Engineer: How does a nanobody grip a largely helical surface where greasy and aromatic side chains lie among charged and polar ones? That is the problem at this site on an HxlR-like helix-turn-helix family protein from Pseudomonadota.

The target is: MSITKQFPGSPIERALGVISGRGKMLLIYVLLEGPKRIAEFEQQIPGLSQKVLIQQLRQLEEHGLINRQRCDDAPRRVEYVLTPLGLSLKPMIASLYEWGQQHAHELGEGEMLLPFGMIVYRPGTAIH

The starting nanobody is: QGQLVESGGGLVQPGGSLRLSCADAGSDFHLSLVGWYRQAPGKERELVARISILRYTDYADFVKGRFTISRDNAKSTLYLQMNSLKPEDTAMYYCAKSEVGSDGPTETYWGQGTRVTVSA

Modelled complex:
């Protein structure tokens, strides 16, 4: 069998294949604070179902962006941490955050642009 | 890496209120877990409240209902509204910022503190 030349998609497509979906980048974003257990992800991202959360964490682990490790104070519990590759996404997250913040009104999320049909969070209320 | 400067401490009578502020001169405030800690003379530093980058809040049992933590990521500023203050709240209050360090372990950066004194 001859060696087949394969042209990978653009570097952008390669990156999107790893980080695509709001859930994955939000999980990386939360991990910039430090190690997290499943319950802590659930507390911080209540709109993400447990099934989806576990699936996204597994995919991030398969891509080498996160690892599991034992908790210092509870050896039977595991926590997730960023790998060096996962941490290298920090500048991208910062850029996404800045762009989203700068253009919130243009994207229909500001008081000065348009009324939203968006989900309204109330403090302490769970979101599905 | 971050520079944290607290303000808003002072002397207040029991039942009074204070609003603490913490300005972060660093570049990554909105990517960090931030919180308030306090240390009374002769005691260990203890958590008062913390707020995640997605604004999930966590309060120590002794302050729930009296204090409110908030953050303004656009201004890189952390706040603590303290109401119904008691003499037991007298302490040095510190702003803290936590992030994953380049070595892997979580690193915590501290401000110099602001003094809160609650006495008649």
């Amino acid at each position: 069998m001859s060696i087949t030349k394969q042209f990978p998609g653009s570097p952008i497509e390669r990156a999107l294949g790893v980080i695509s979906g709001r859930g994955k980048m939000l999980l990386i974003y939360v991990l910039l604070e430090g190690p997290k257990r499943i319950a802590e992800f659930e507390q911080q991202i209540p709109g993400l179902s447990q099934k989806v959360l576990i699936q996204q964490l597994r995919q991030l682990e398969e891509h080498g962006l996160i690892n599991r490790q034992r908790c210092d104070d509870a050896p039977r519990r595991v926590e997730y941490v960023l790998t060096p590759l996962g941490l290298s996404l920090k500048p991208m997250i910062a850029s996404l955050y800045e762009w989203g913040q700068q253009h919130a009104h243009e994207l229909g999320e500001g008081e000065m642009l348009l009324p939203f049909g968006m989900i309204v969070y109330r403090p302490g209320t769970a979101i599905h | 890496q971050g520079q944290l400067v607290e303000s808003g401490g002072g002397l207040v009578q029991p039942g009074g209120s204070l609003r603490l502020s913490c300005a972060d001169a660093g570049s990554d405030f909105h990517l960090s877990l931030v919180g308030w800690y306090r240390q009374a003379p002769g005691k260990e530093r203890e958590l008062v409240a913390r707020i995640s980058i997605l604004r999930y809040t966590d309060y120590a049992d002794f302050v729930k209902g009296r204090f409110t933590i908030s953050r303004d990521n656009a201004k890189s500023t952390l706040y603590l509204q303290m109401n119904s203050l008691k003499p037991e709240d007298t302490a040095m209050y510190y702003c803290a910022k936590s992030e994953v360090g380049s070595d892997g372990p979580t690193e915590t950066y501290w401000g110099q503190g602001t003094r809160v004194t609650v006495s008649a």

Analyst: None of these binders has been made or assayed, so all structures and binding effects are predictions. Numbering runs sequentially along each chain, without an antibody scheme.

In the binder's CDR1 loop, L31 rests against target Y29, L32, K90 and A94, while D28 forms a salt bridge with target K90. CDR2 covers target Y29, V30, E33 and Q43 through I45. In CDR3, V100 makes a backbone-to-backbone hydrogen bond with target L32. Each step starts from the baseline, meaning the best design so far, and is judged against it.

Engineer: Does swapping the binder's H to K at position 30, with L to F at position 31, improve binding, or is it a liability?

Analyst: It improves predicted binding, and both swaps enter the baseline. Binder K30 keeps the backbone hydrogen bond to target Y29 and the contact with Y97. Binder F31 meets the same neighbors as leucine, perhaps filling the space more fully, though neither swap can be credited alone. Elsewhere, binder L54 gains target L26, binder V100 trades target G34 for L87, and binder E99 loses its salt bridge to target K90.

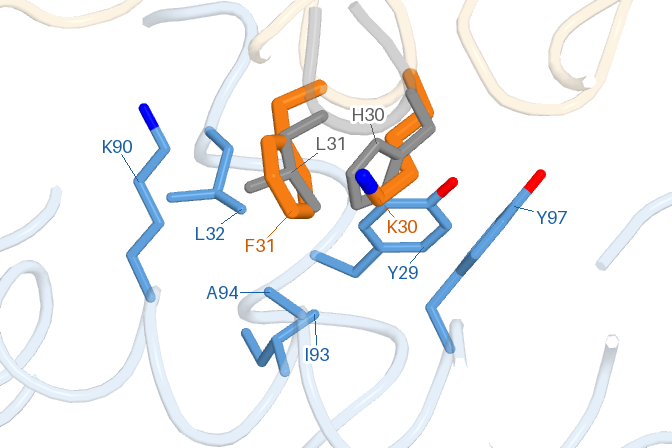
H to K at position 30 and L to F at position 31, old side chains gray and new orange, with target residues including Y29, K90 and Y97 in blue. Here and below, any dashes link polar atoms that lie close in one sampled model; the text goes by what most predictions agree on, which may be fewer bonds.

Engineer: Could L to W at position 33 give the binder a tighter hold?

Analyst: No, the predicted hold is looser, so leucine stays. Both residues lie against target E33 from CDR1, and tryptophan adds a hydrogen bond to it. The bulky ring may cost more than that bond returns.

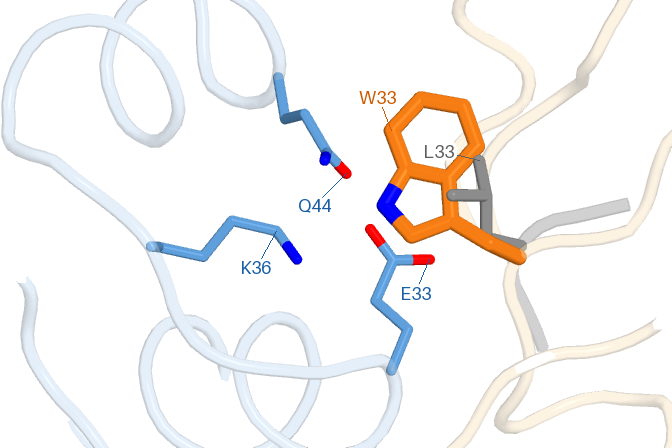
L to W at position 33, with target E33, K36 and Q44.

Engineer: Claim: S to K at position 32 plus Y to S at position 56 beats the baseline. Agree or disagree?

Analyst: Disagree; it is predicted to bind far worse. In the baseline, binder S32 only grazes target E33, while binder Y56 lies against target Q43 and Q44. The variant cannot be placed reliably, so its contacts are unknown and the blame cannot be divided.

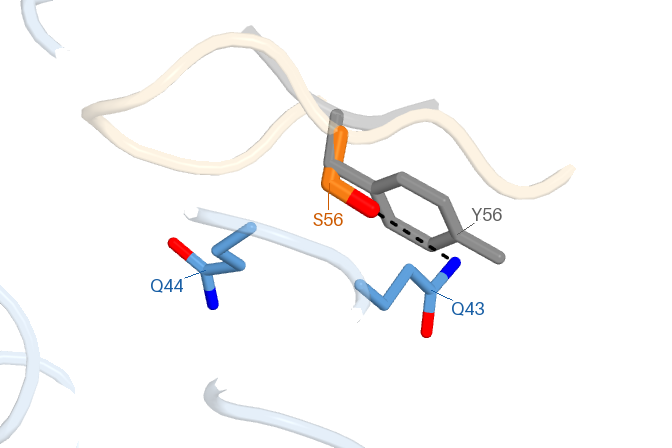
Y to S at position 56, with target Q43 and Q44.

Engineer: Any binding benefit from I to V at position 53?

Analyst: Yes, a large predicted benefit, and valine joins the baseline. Though one carbon smaller, this CDR2 residue keeps the contacts with target Y29, V30 and E33, including the backbone hydrogen bond to E33. Next door, binder L54 shifts from target L26 to I45. The smaller side chain may let the loop settle better.

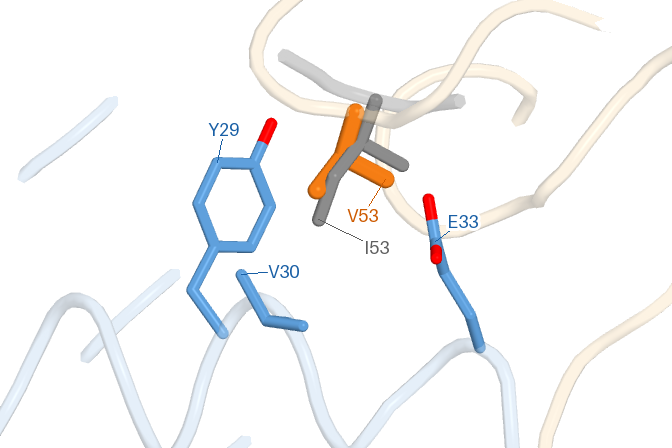
I to V at position 53, with target Y29, V30 and E33.

Engineer: What's the binding verdict on V to L at position 53?

Analyst: Unfavorable: much weaker predicted binding. Leucine keeps valine's contacts, but binder L54 returns from target I45 to L26, and binder S52 stops pressing against target Q44. With both isoleucine and leucine far behind valine, space here seems limited.

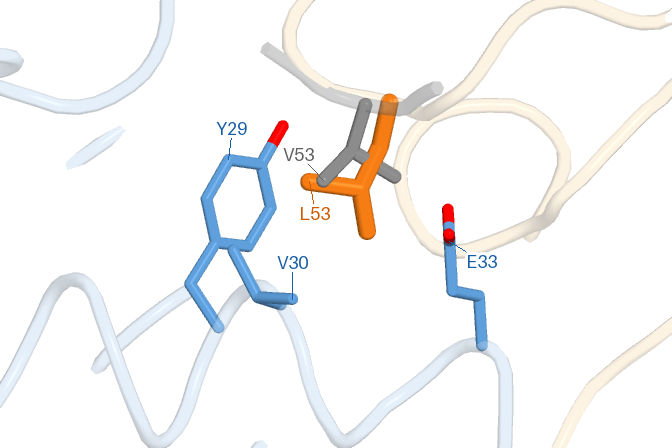
V to L at position 53, with target Y29, V30 and E33.

Engineer: Does L to G at position 33 help binding or hurt it?

Analyst: Neither; it is modelled as neutral, and the baseline keeps leucine. Glycine gives up most of the contact with target E33, while binder T106 gains one with target G34. The leucine side chain apparently contributes little, or the new contact compensates.

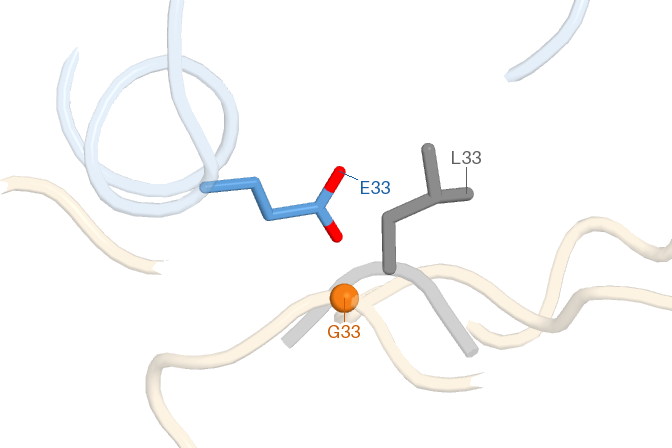
L to G at position 33, with target E33.

Engineer: Could F to D at position 31, with S to H at position 32, tighten the hold?

Analyst: No, the expected hold is far looser, and no dependable bound arrangement emerges. Binder S32 has little contact to lose, but F31 sits among target Y29, L32, K90 and A94. Burying a carboxylate against those mostly nonpolar surfaces is probably costly, although histidine may also contribute.

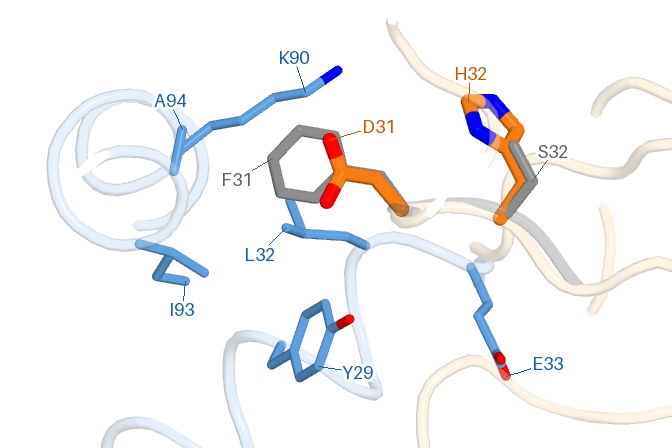
F to D at position 31 and S to H at position 32, laid onto the earlier design's pose near target Y29, L32, E33 and K90.

Engineer: Claim: F to W at position 31 plus S to Y at position 52 makes a better binder. Agree?

Analyst: Disagree; its computed binding is worse. Tryptophan touches the same target residues as phenylalanine. In CDR2, tyrosine leans on target E33 and Q44 but loses serine's hydrogen bond to Q44. That loss, or the added bulk at either position, could be responsible.

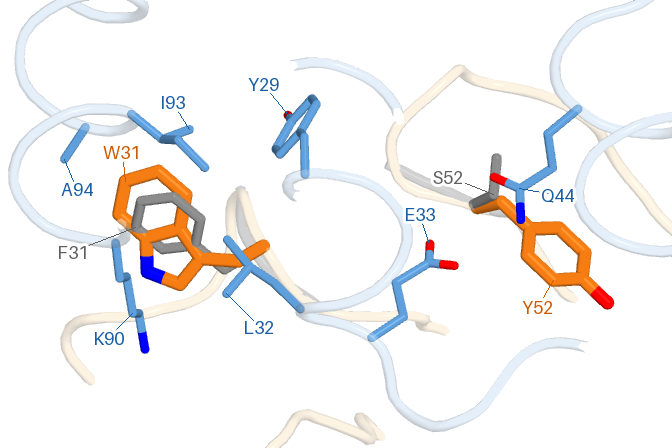
F to W at position 31 and S to Y at position 52, near target Y29, E33, Q44 and K90.

Engineer: Any benefit from K to I at position 30 with L to Q at position 54?

Analyst: No predicted benefit and no harm, so neither is kept. Binder I30 preserves the contact with target Y97 and the bond to Y29, which needs only its backbone. At position 54, glutamine exchanges target Y29, V30 and I45 for L26 and Q44, perhaps an even trade.

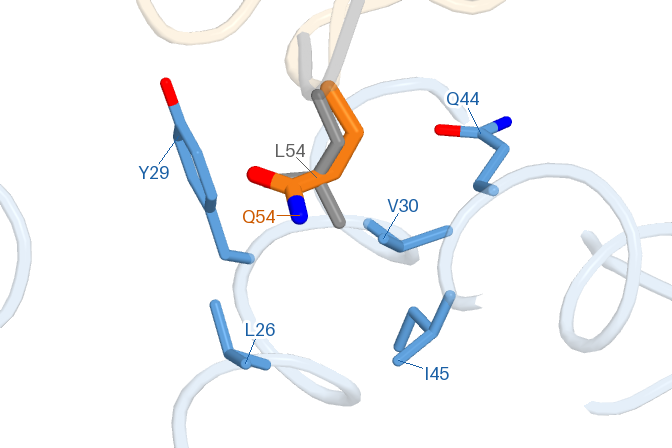
L to Q at position 54, with target L26, Y29, V30, Q44 and I45.

Engineer: What's the verdict on S to D at position 102?

Analyst: Indifferent: no real change in predicted binding, and serine stays. Either CDR3 residue only brushes target L87, so the new charge probably remains in water.

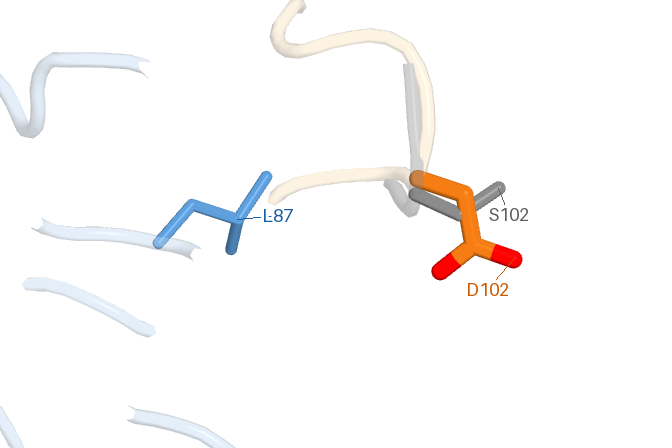
S to D at position 102, with target L87.

Engineer: Does F to N at position 31, with Y to L at position 56, improve binding, or is it a liability?

Analyst: It is a large predicted liability, leaving the binder's placement uncertain. This step removes the ring against target Y29, L32, K90 and A94, and the one against Q43 and Q44. Together with the aspartate result, it suggests that position 31 disfavors small polar residues, though neither step isolates that swap.

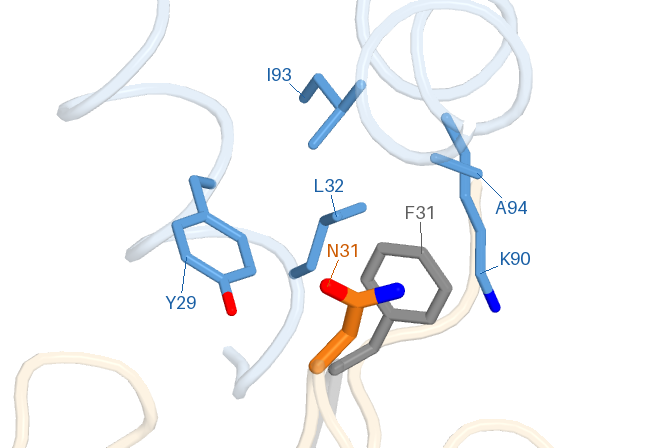
F to N at position 31, laid onto the earlier design's pose near target Y29, L32, K90 and A94.

Engineer: Could S to Q at position 32 and L to N at position 33 give a tighter hold?

Analyst: No, the modelled hold is much looser. Binder Q32 hardly reaches target E33, like serine, while binder N33 keeps leucine's contact with it and adds a hydrogen bond. Binder V100 loses target L87. These modest changes do not readily explain so large a drop.

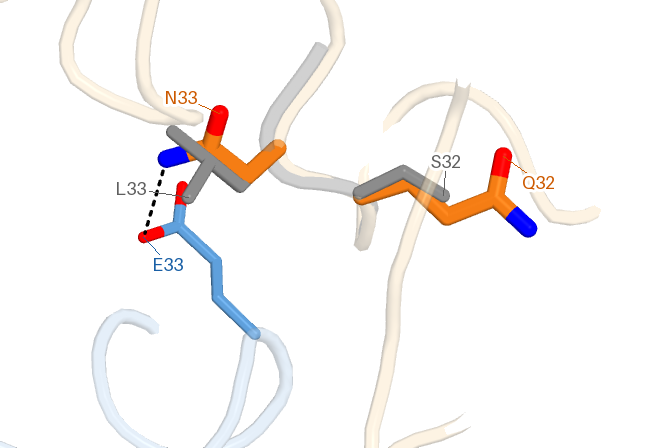
S to Q at position 32 and L to N at position 33, with target E33.

Engineer: Claim: S to Q at position 52 plus V to F at position 100 outperforms the baseline. Agree or disagree?

Analyst: Disagree; predicted binding is far worse. Binder Q52 retains the hydrogen bond to target Q44 and also touches E33. Binder F100, however, leaves target L32 and L87 for G34, V81 and L82, and the backbone bond to L32 disappears. The ring may pull CDR3 out of position, though glutamine cannot be cleared.

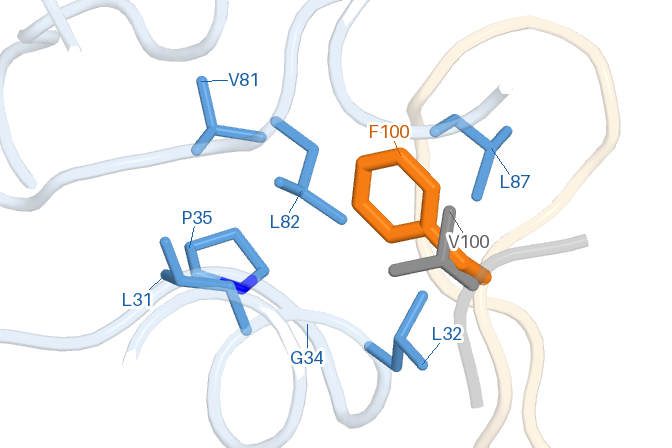
V to F at position 100, near target L32, G34, V81, L82 and L87.

Engineer: Any benefit from V to G at position 53 with L to G at position 54?

Analyst: None; it is a severe predicted liability. Binder G53 makes backbone hydrogen bonds to target Y29 and E33, but the pair's side-chain packing over target Y29, V30, E33 and I45 is gone. Adjacent glycines probably also make CDR2 more flexible and costlier to order.

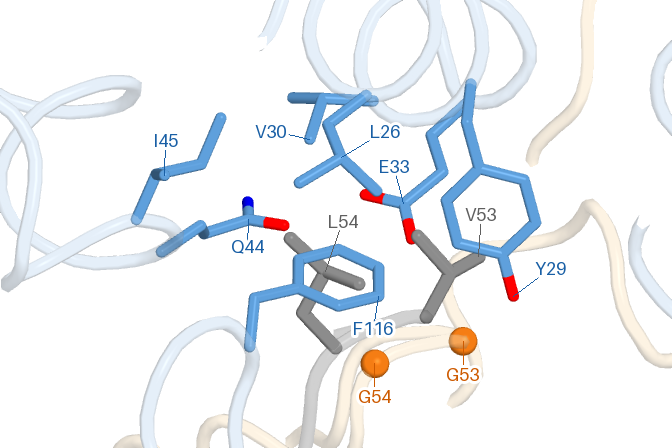
V to G at position 53 and L to G at position 54, near target Y29, V30, E33 and I45.

Engineer: What's the binding verdict on S to D at position 32?

Analyst: Unfavorable: weaker computed binding. Both residues merely skim target E33. Binder K30 and F31 gain target A94 and I93 respectively, while binder S52 loses its packing against target Q44. Charge repulsion is possible, but variants carrying lysine, histidine or glutamine here also lose, alongside other swaps. Serine's small size may simply suit the loop.

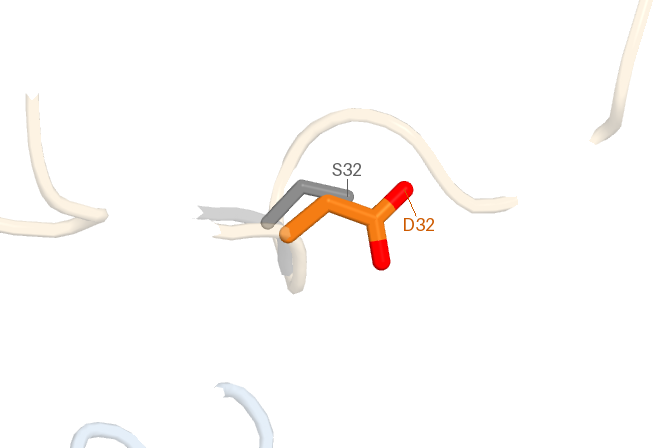
S to D at position 32, with no target residue close enough to draw.

Engineer: Does K to L at position 30, with T to S at position 106, improve binding or impair it?

Analyst: Neither; the prediction is neutral, and the baseline stands. Binder L30 holds target Y29 and Y97 as lysine does, and CDR3 position 106 stays at the fringe of target E33, G34 and P35. Binder F31 picks up target I93 without evident gain.

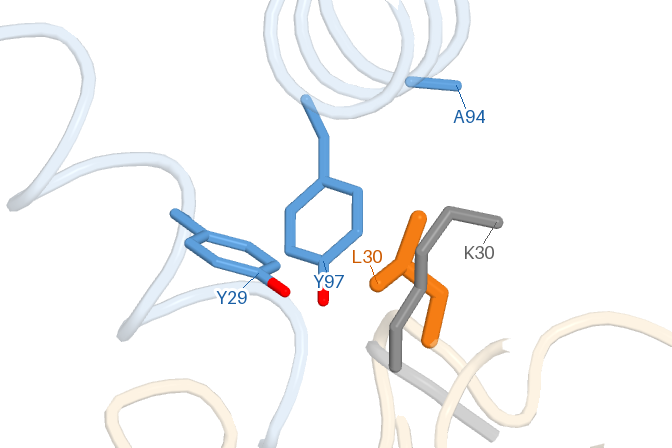
K to L at position 30, with target Y29, A94 and Y97.

Engineer: Could S to K at position 98 tighten the hold?

Analyst: No, the expected hold stays similar, and serine remains. Lysine could in principle pair with target E33, but from this CDR3 position it makes only glancing contact, as serine does.

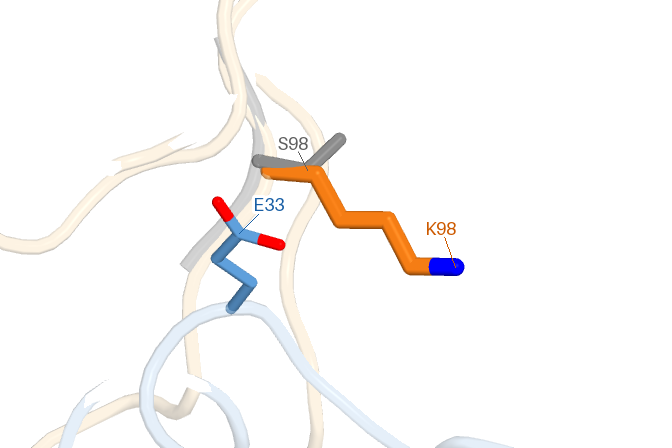
S to K at position 98, with target E33.

Engineer: Claim: Y to V at position 56 plus E to F at position 99 binds better than the baseline. Agree or disagree?

Analyst: Agree, it is predicted to bind better, and both swaps are kept. Binder V56 retains target Q44 but releases Q43, and binder S52 no longer presses against Q44. Binder F99, like the glutamate, scarcely meets target L32 and E33. The contacts do not explain the gain; removing a negative charge near target E33 might help, but neither swap is isolated.

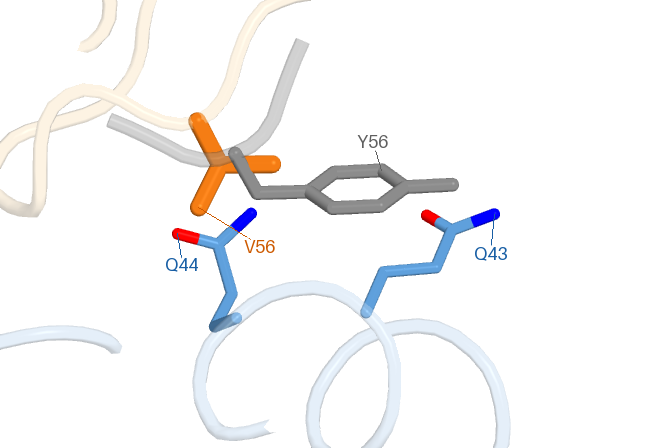
Y to V at position 56, with target Q43 and Q44.

Engineer: Which design comes out best overall?

Analyst: That one, carrying K30, F31, V53, V56 and F99. It is predicted to bind far better than the start, with a confidently modelled interface in which binder K30 also forms a salt bridge with target E98.

Its sequence is: QGQLVESGGGLVQPGGSLRLSCADAGSDFKFSLVGWYRQAPGKERELVARISVLRVTDYADFVKGRFTISRDNAKSTLYLQMNSLKPEDTAMYYCAKSFVGSDGPTETYWGQGTRVTVSA

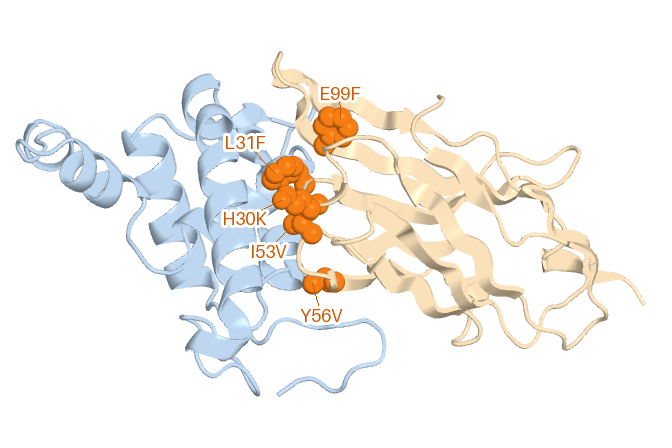
The whole final complex, target pale blue and binder pale orange, with side chains that differ from the start as orange spheres.

Engineer: So what does this target want from a binder?

Analyst: The predictions favor well-sized nonpolar side chains around target Y29: phenylalanine at binder position 31 and, most clearly, valine at 53, with leucine or possibly glutamine at 54. They also favor keeping binder V100 with its backbone bond to target L32, and serine at binder positions 32 and 52. Polar links complete the modelled interface, from binder D28, S52 and N73 to target K90, Q44 and Y97 respectively. Binder V56 and F99 are favored as a pair, while positions 30, 98, 102 and 106 appear tolerant.

The predictions argue against enlarging binder position 53, stripping 53 and 54 to glycine, or placing tryptophan at 33 or aspartate at 32. Paired swaps also cast doubt on small polar residues at 31 and a large ring at 100. An extra hydrogen bond to target E33 is no guarantee of gain; side-chain fit appears to matter more.